# Shaping a minibinder for a non-ribosomal peptide synthase

A tryptophan is the bulkiest residue at this site on a bacterial non-ribosomal peptide synthase, where it shares a largely helical surface with hydrophobic and acidic side chains.

Target sequence: MPSIPSAESLSGWLSSRIAAYVQREPGEIRADVPLAEYGLDSVYALTLAGDLEDHLGLPLDPTLMWDHPTIAGLTQALIQVLSAAA

Starting 93-residue minibinder: SLKRKKKLEKIKNEVIEYLEGKGYKVEDQRAVVIYLSKTQEVLVDFRLRKTGLFAIGVLKVISKPDGSPEELRYERVEIKNADEAIKKIKEFL

Modelled complex:
Amino acid sequence: MPSIPSAESLSGWLSSRIAAYVQREPGEIRADVPLAEYGLDSVYALTLAGDLEDHLGLPLDPTLMWDHPTIAGLTQALIQVLSAAA
Amino acid sequence: SLKRKKKLEKIKNEVIEYLEGKGYKVEDQRAVVIYLSKTQEVLVDFRLRKTGLFAIGVLKVISKPDGSPEELRYERVEIKNADEAIKKIKEFL
């Protein structure tokens, strides 16, 4: 079984993906800021969910991002999902 | 592989052509977007999995008049061709 990534590793992966998507420096992406404030939309939510599924090897529902609209919240939600699947 | 990626692009284009032929307003962005009304849209993510299989993620967004989300419906399925993709997408339309 692949190991569950750390919260730090997963948060860093999300920050890097988001920074690249919105064409900002990684240091400009804050974990406590709602993703919508970076201009991310439903298209991005859907495609990020696919990227996460590929990265984690686990089906992920993009609606999770509406329930947990910050990197910090999403990271914790993803860890919970991965822990429950283990 | 490049061959599988080209086939996926052809499948996507066949789906878009079908939907436009039925009168839907469709845009190809990072995902295929089907505009049903000012407040309802269906988004489709076409993806080549590492297994070599194709999949689509289908998300329906129903928004309030102010643009905030009211209801979301999502399903991801493997597909072999445009016909299978169209069958699944029609469930959301």

Every structure here is a computed model and every outcome a prediction, with nothing measured. Each step applies swaps to the baseline, the best design so far, and only improvements carry forward. Residues belong to the binder unless marked as the target's.

## Step 1

Problem: R30 hydrogen-bonds to target Y21, L43 touches target S42 and V43, G57 grazes target L46, and R76 salt-bridges target E53. Any binding penalty from R30F, L43T, G57M and R76H?

Solution: Yes, a predicted penalty. T43 and M57 reach target L46, but F30 and H76 make little contact. Losing the salt bridge may contribute.

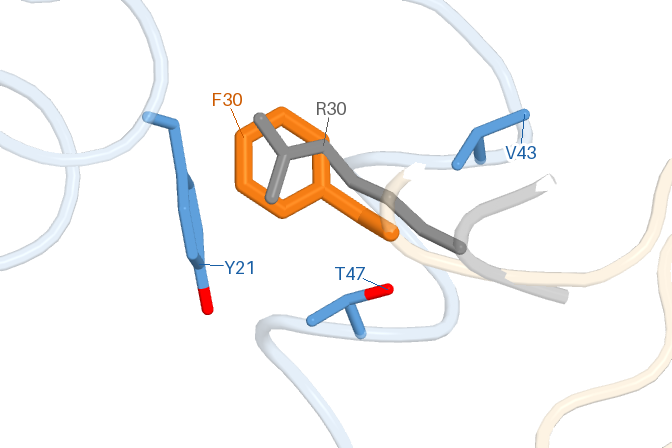
R30F is shown with target Y21, V43 and T47, with the old side chain gray, the new orange and the target's residues blue. In every panel, a dashed line is a polar contact in that particular model; the discussion ignores those that don't recur across predictions.

## Step 2

Problem: R47 salt-bridges target D51 and D54, K50 grazes target D54, and L72 rests on target T63 and W66. How do R47L, K50Q and L72E compare with the baseline?

Solution: They probably underperform it badly. Q50 gains a hydrogen bond, but L47 cannot pair with acids and E72 loses steady contact. Either loss could be costly.

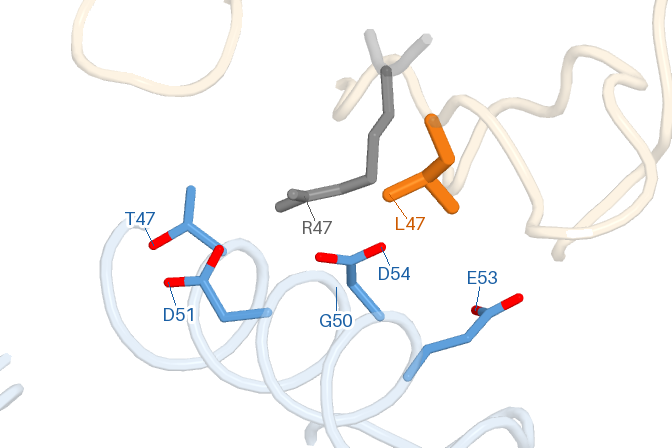
R47L appears beside target G50, D51 and D54.

## Step 3

Problem: L59 touches target L46, and L72 touches target T63 and W66. Do L59Y and L72I weaken or strengthen the grip?

Solution: They weaken the predicted grip. I72 loses target W66, while Y59 hydrogen-bonds to it and packs more widely. These contacts don't clearly explain the decline.

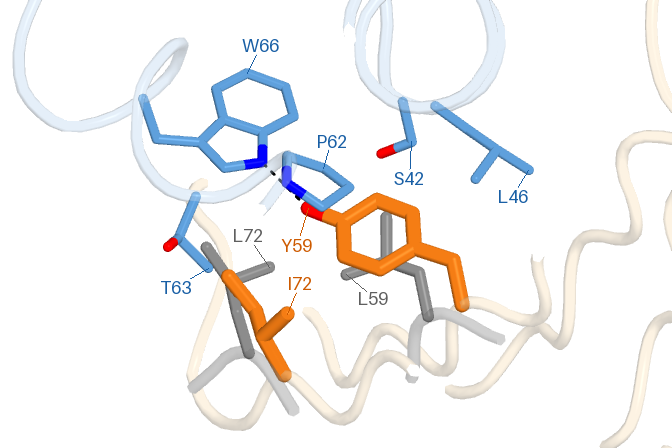
L59Y and L72I appear with target L46, T63 and W66.

## Step 4

Problem: R49 salt-bridges target E53, while A31 and V61 only brush the target. Is the A31L, R49Y and V61L variant an upgrade or a downgrade?

Solution: A large predicted downgrade. L31 settles against target V43 and L46, but neutral Y49 gives up the salt bridge, which may outweigh that packing.

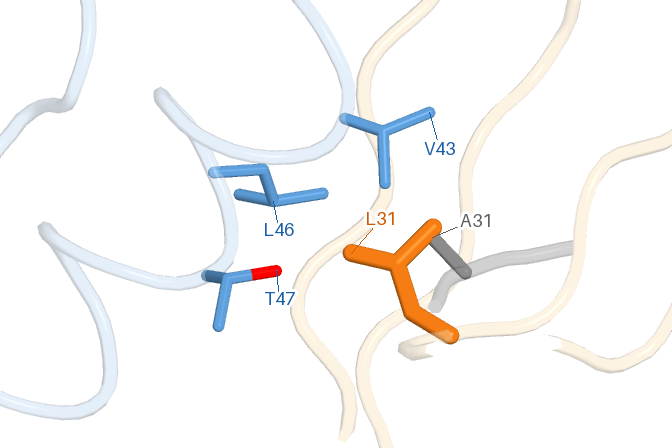
A31L is shown with target V43, L46 and T47.

## Step 5

Problem: On neighboring strands, L59 and Y74 share target L46, and Y74 also covers target D61 and P62. Any penalty from L59D and Y74E?

Solution: Yes, a heavy one in the model. Both acids still meet target L46, and L72 loses its contacts. Burying charge against hydrophobic residues is a likely cost.

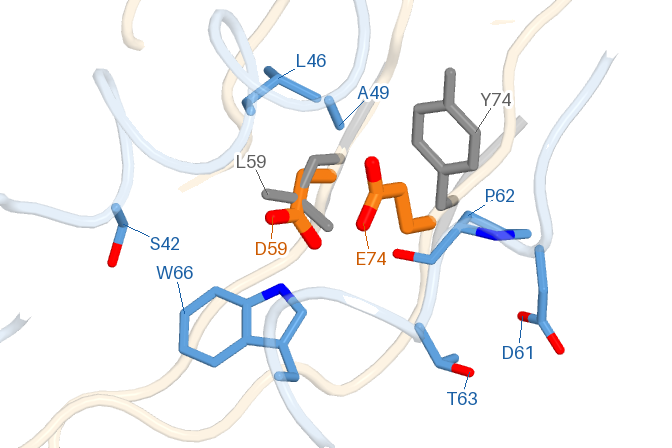
Y74E and L59D appear with target L46, D61 and P62.

## Step 6

Problem: Q29 grazes target V43, and R76 pairs with target E53. How do Q29M and R76K fare against the baseline?

Solution: They probably match it, so neither is kept. M29 stays peripheral and K76 preserves the salt bridge, suggesting that either positive side chain serves.

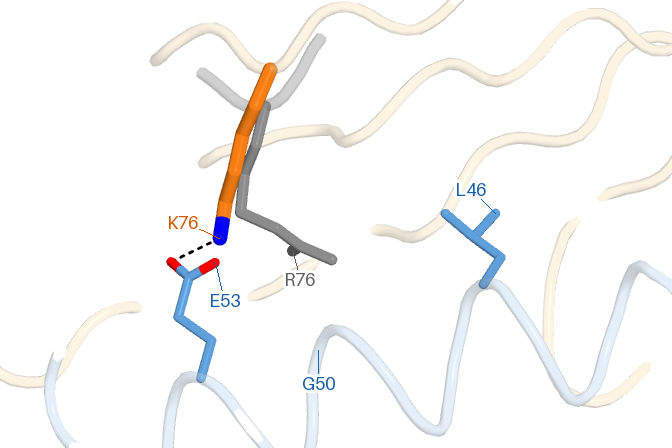
R76K is shown with target G50 and E53.

## Step 7

Problem: Loop residue K50 skims target D54, while Y74 lies against target L46, D61 and P62. Do K50P and Y74F loosen or tighten the hold?

Solution: They tighten the predicted hold, and both enter the baseline. P50 presses against target D54, and F74 keeps the ring's contacts. Proline may steady the loop and phenylalanine may better suit the nonpolar patch, but their effects aren't separated.

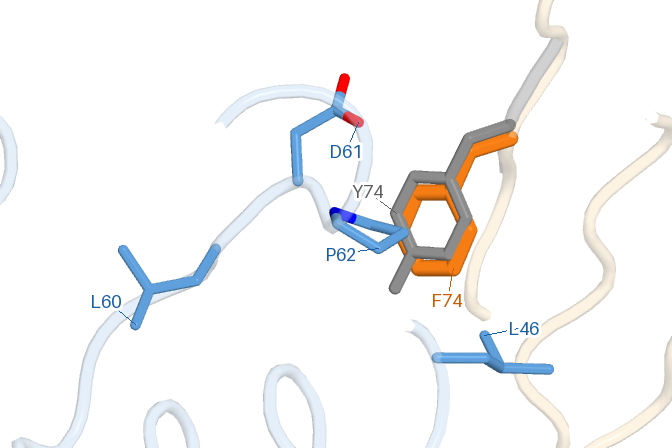
Y74F appears beside target L46, D61 and P62.

## Step 8

Problem: V44 grazes target L46, while R47 bonds to target D51, D54 and the T47 backbone. Are V44M and R47K an upgrade or a downgrade?

Solution: A predicted downgrade. M44 adds little, and K47 holds only target D54. Lysine probably cannot reproduce the network made by arginine's broad, branched tip.

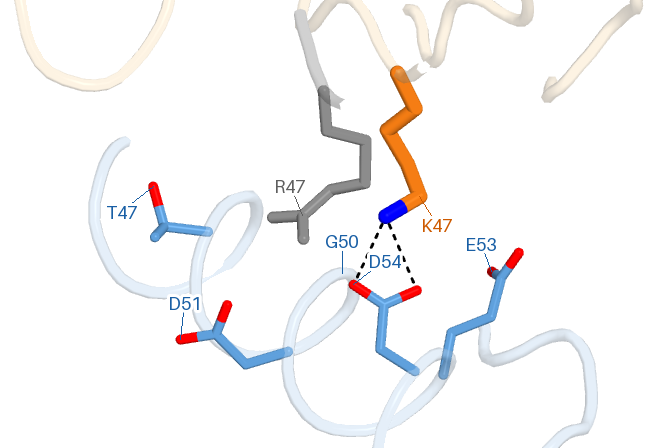
R47K is shown with target T47, D51 and D54.

## Step 9

Problem: R30 leans on target Y21, and V44 hardly reaches target L46. Any binding cost to R30W and V44Y?

Solution: Yes, a cost is predicted. W30 touches target Y21 and T47, Y44 stays marginal, and P50 slips off target D54. The large rings may shift the binder's seating.

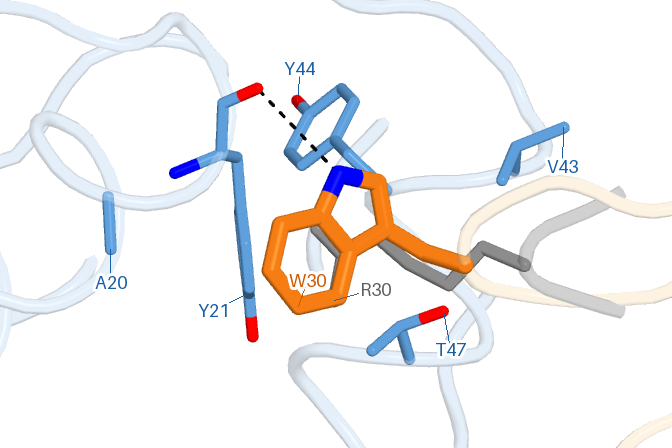
R30W appears with target Y21, Y44 and T47.

## Step 10

Problem: Q29 brushes target V43, and L43 sits against target S42 and V43. How do Q29R and L43F measure up to the baseline?

Solution: They probably equal it and are set aside. F43 keeps the same partners, and R29 salt-bridges target D41, with no evident net benefit.

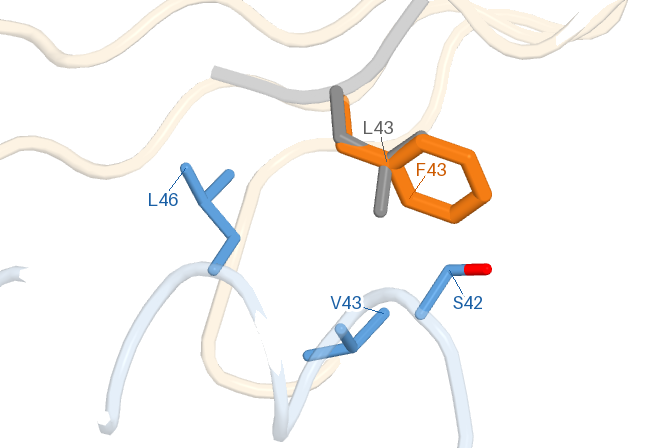
L43F is shown with target S42, V43 and L46.

## Step 11

Problem: R47 and R76 pair with target acids, G57 grazes target L46, and P69 rests on target W66. Do R47K, G57I, P69V and R76H weaken or strengthen binding?

Solution: They greatly weaken predicted binding. I57 reaches target L46, but V69 retreats from target W66, and the salt bridges to target D51 and from position 76 disappear. Those lost charge pairs are plausible causes.

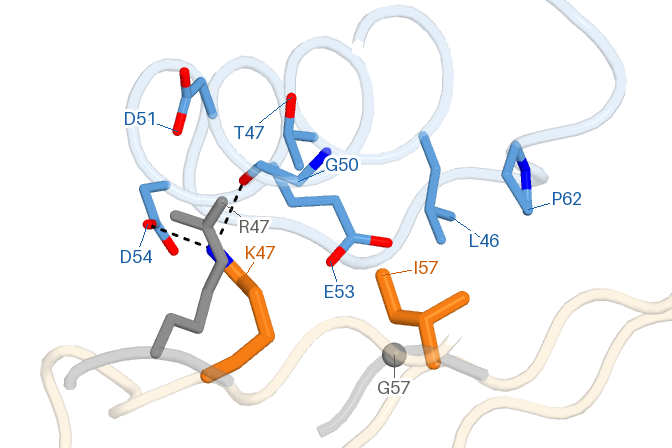
R47K and G57I appear with target L46, D51 and D54.

## Step 12

Problem: A31 skims the target, D45 and F74 both touch target L46, and R76 pairs with target E53. Do A31L, D45E, F74L and R76K make an upgrade or a downgrade?

Solution: A steep predicted downgrade. The model cannot place this binder reliably, so contacts offer no explanation.

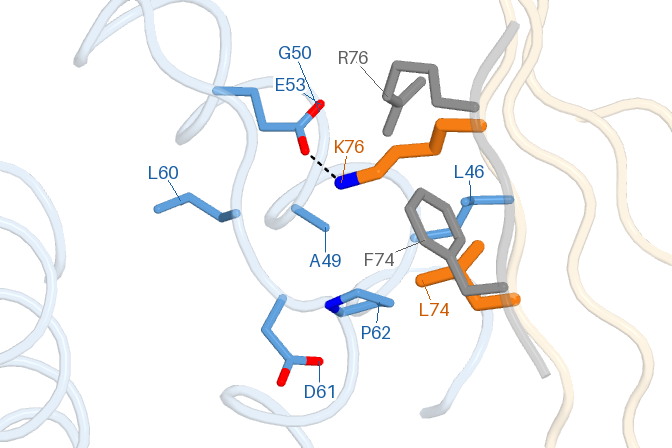
R76K and F74L are shown with target L46, E53 and P62.

## Step 13

Problem: Q29 grazes target V43, R30 touches target Y21, and L43 meets target S42 and V43. Any penalty from Q29R, R30L and L43F?

Solution: None; it's a predicted bonus, and all three join the baseline. L30 nestles against target Y21 and Y44, and its backbone hydrogen-bonds to target T47. Step 10 differs only in lacking R30L, so that swap earns the credit in this background, probably through a better hydrophobic fit.

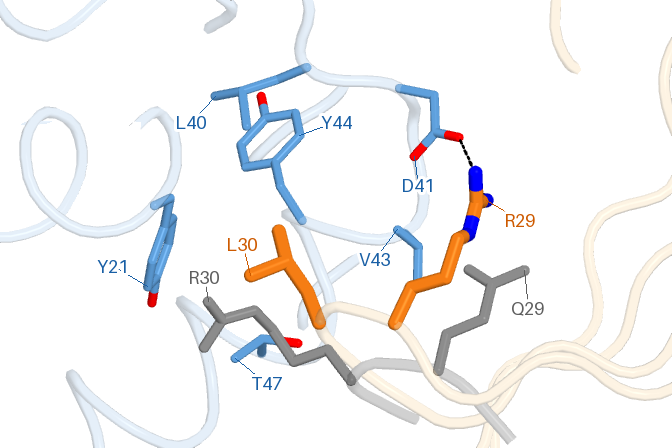
R30L and Q29R appear with target Y21, D41, Y44 and T47.

## Step 14

Problem: L30 touches target Y21 and Y44, F43 target V43, L72 target W66, and R76 target E53. How do L30V, F43Y, L72I and R76E compare with the baseline?

Solution: They probably fall far short. Y43 and I72 keep their partners, but V30 loses target Y21 and E76 faces the like charge of target E53. Shorter reach and repulsion may both hurt.

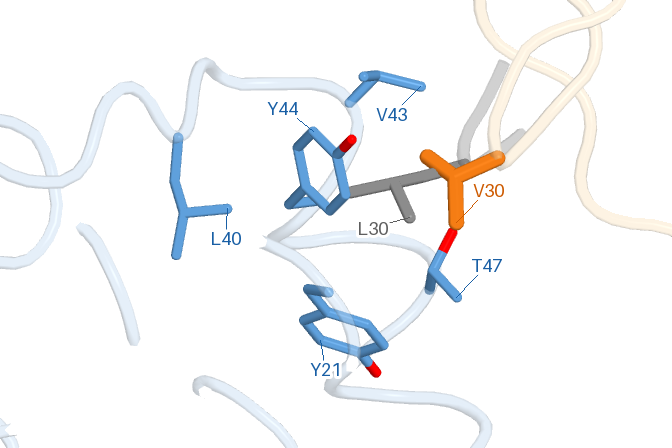
L30V is shown with target Y21, V43 and Y44.

## Step 15

Problem: Q40 and S63 make no lasting contact, E41 grazes target S42, and G57 grazes target L46. Do Q40E, E41A, G57L and S63E weaken or strengthen the grip?

Solution: They strengthen the predicted grip, and all four are kept. Of the new residues, only L57 makes steady contact, against target L46. That packing may help, though it isn't isolated and contacts also shift around L72. Earlier, M57 and I57 reach the same residue in losing designs, but alongside broken salt bridges.

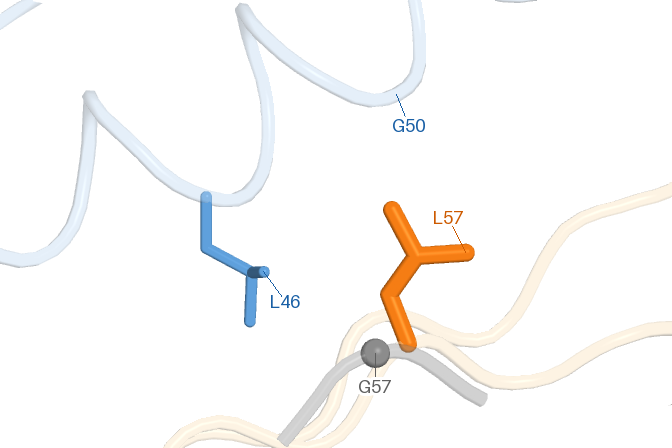
G57L appears beside target L46 and G50.

## Step 16

Problem: P50 rests on target D54, and F74 on target L46, D61 and P62. Are P50R and F74W an upgrade or a downgrade?

Solution: A large predicted downgrade. Both new residues form hydrogen bonds, yet W74 loses target L46 and L59 loses target P62. The bigger ring may disrupt the hydrophobic cluster.

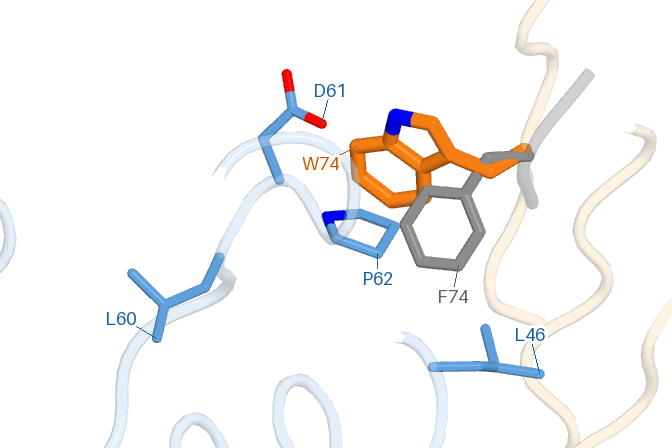
F74W is shown with target L46, D61 and P62.

## Step 17

Problem: D45 touches target L46, L48 skims target D54, and L59 spans target L46, P62 and W66. Any penalty from D45E, L48F and L59V?

Solution: Yes, a severe one is predicted. E45 adds target T47, but V59 loses target P62 and L30 leaves target Y21. The changed side-chain lengths may unsettle the fit.

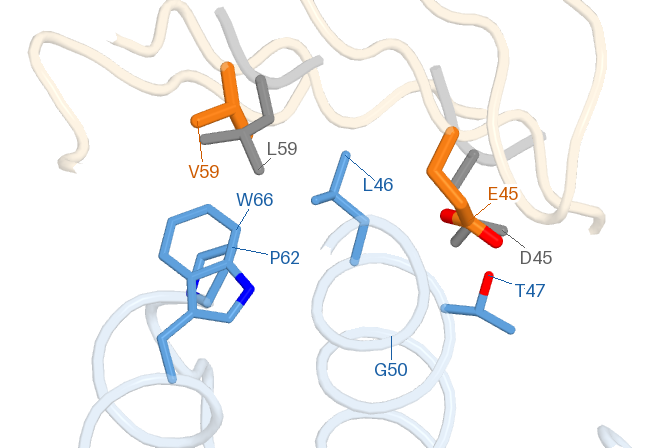
L59V and D45E appear with target L46, T47, P62 and W66.

## What this target wants

The best design comes from step 15 and is predicted to bind far better than the start. It carries Q29R, R30L, Q40E, E41A, L43F, K50P, G57L, S63E and Y74F.

Final sequence: SLKRKKKLEKIKNEVIEYLEGKGYKVEDRLAVVIYLSKTEAVFVDFRLRPTGLFAILVLKVIEKPDGSPEELRFERVEIKNADEAIKKIKEFL

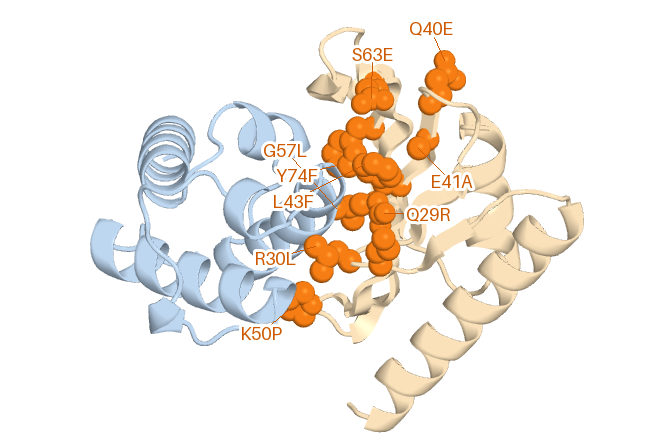
The final complex shows the target in pale blue and the binder in pale orange, with changed side chains as orange spheres.

The predictions favor a hydrophobic center on the binder's strands, with L57, L59 and F74 around target L46, and L59 extending to target P62 and W66. In the loops, they favor leucine at 30 against target Y21 and Y44, and possibly proline at 50.

They also favor positive charge facing target D51, E53 and D54: arginine at 47 and 49, and arginine or lysine at 76.

Designs fare worse when they break those salt bridges, put acids at 59 and 74, resize L59 or F74, or place aromatic rings at 30. Because these swaps come in groups, each warning is an inference.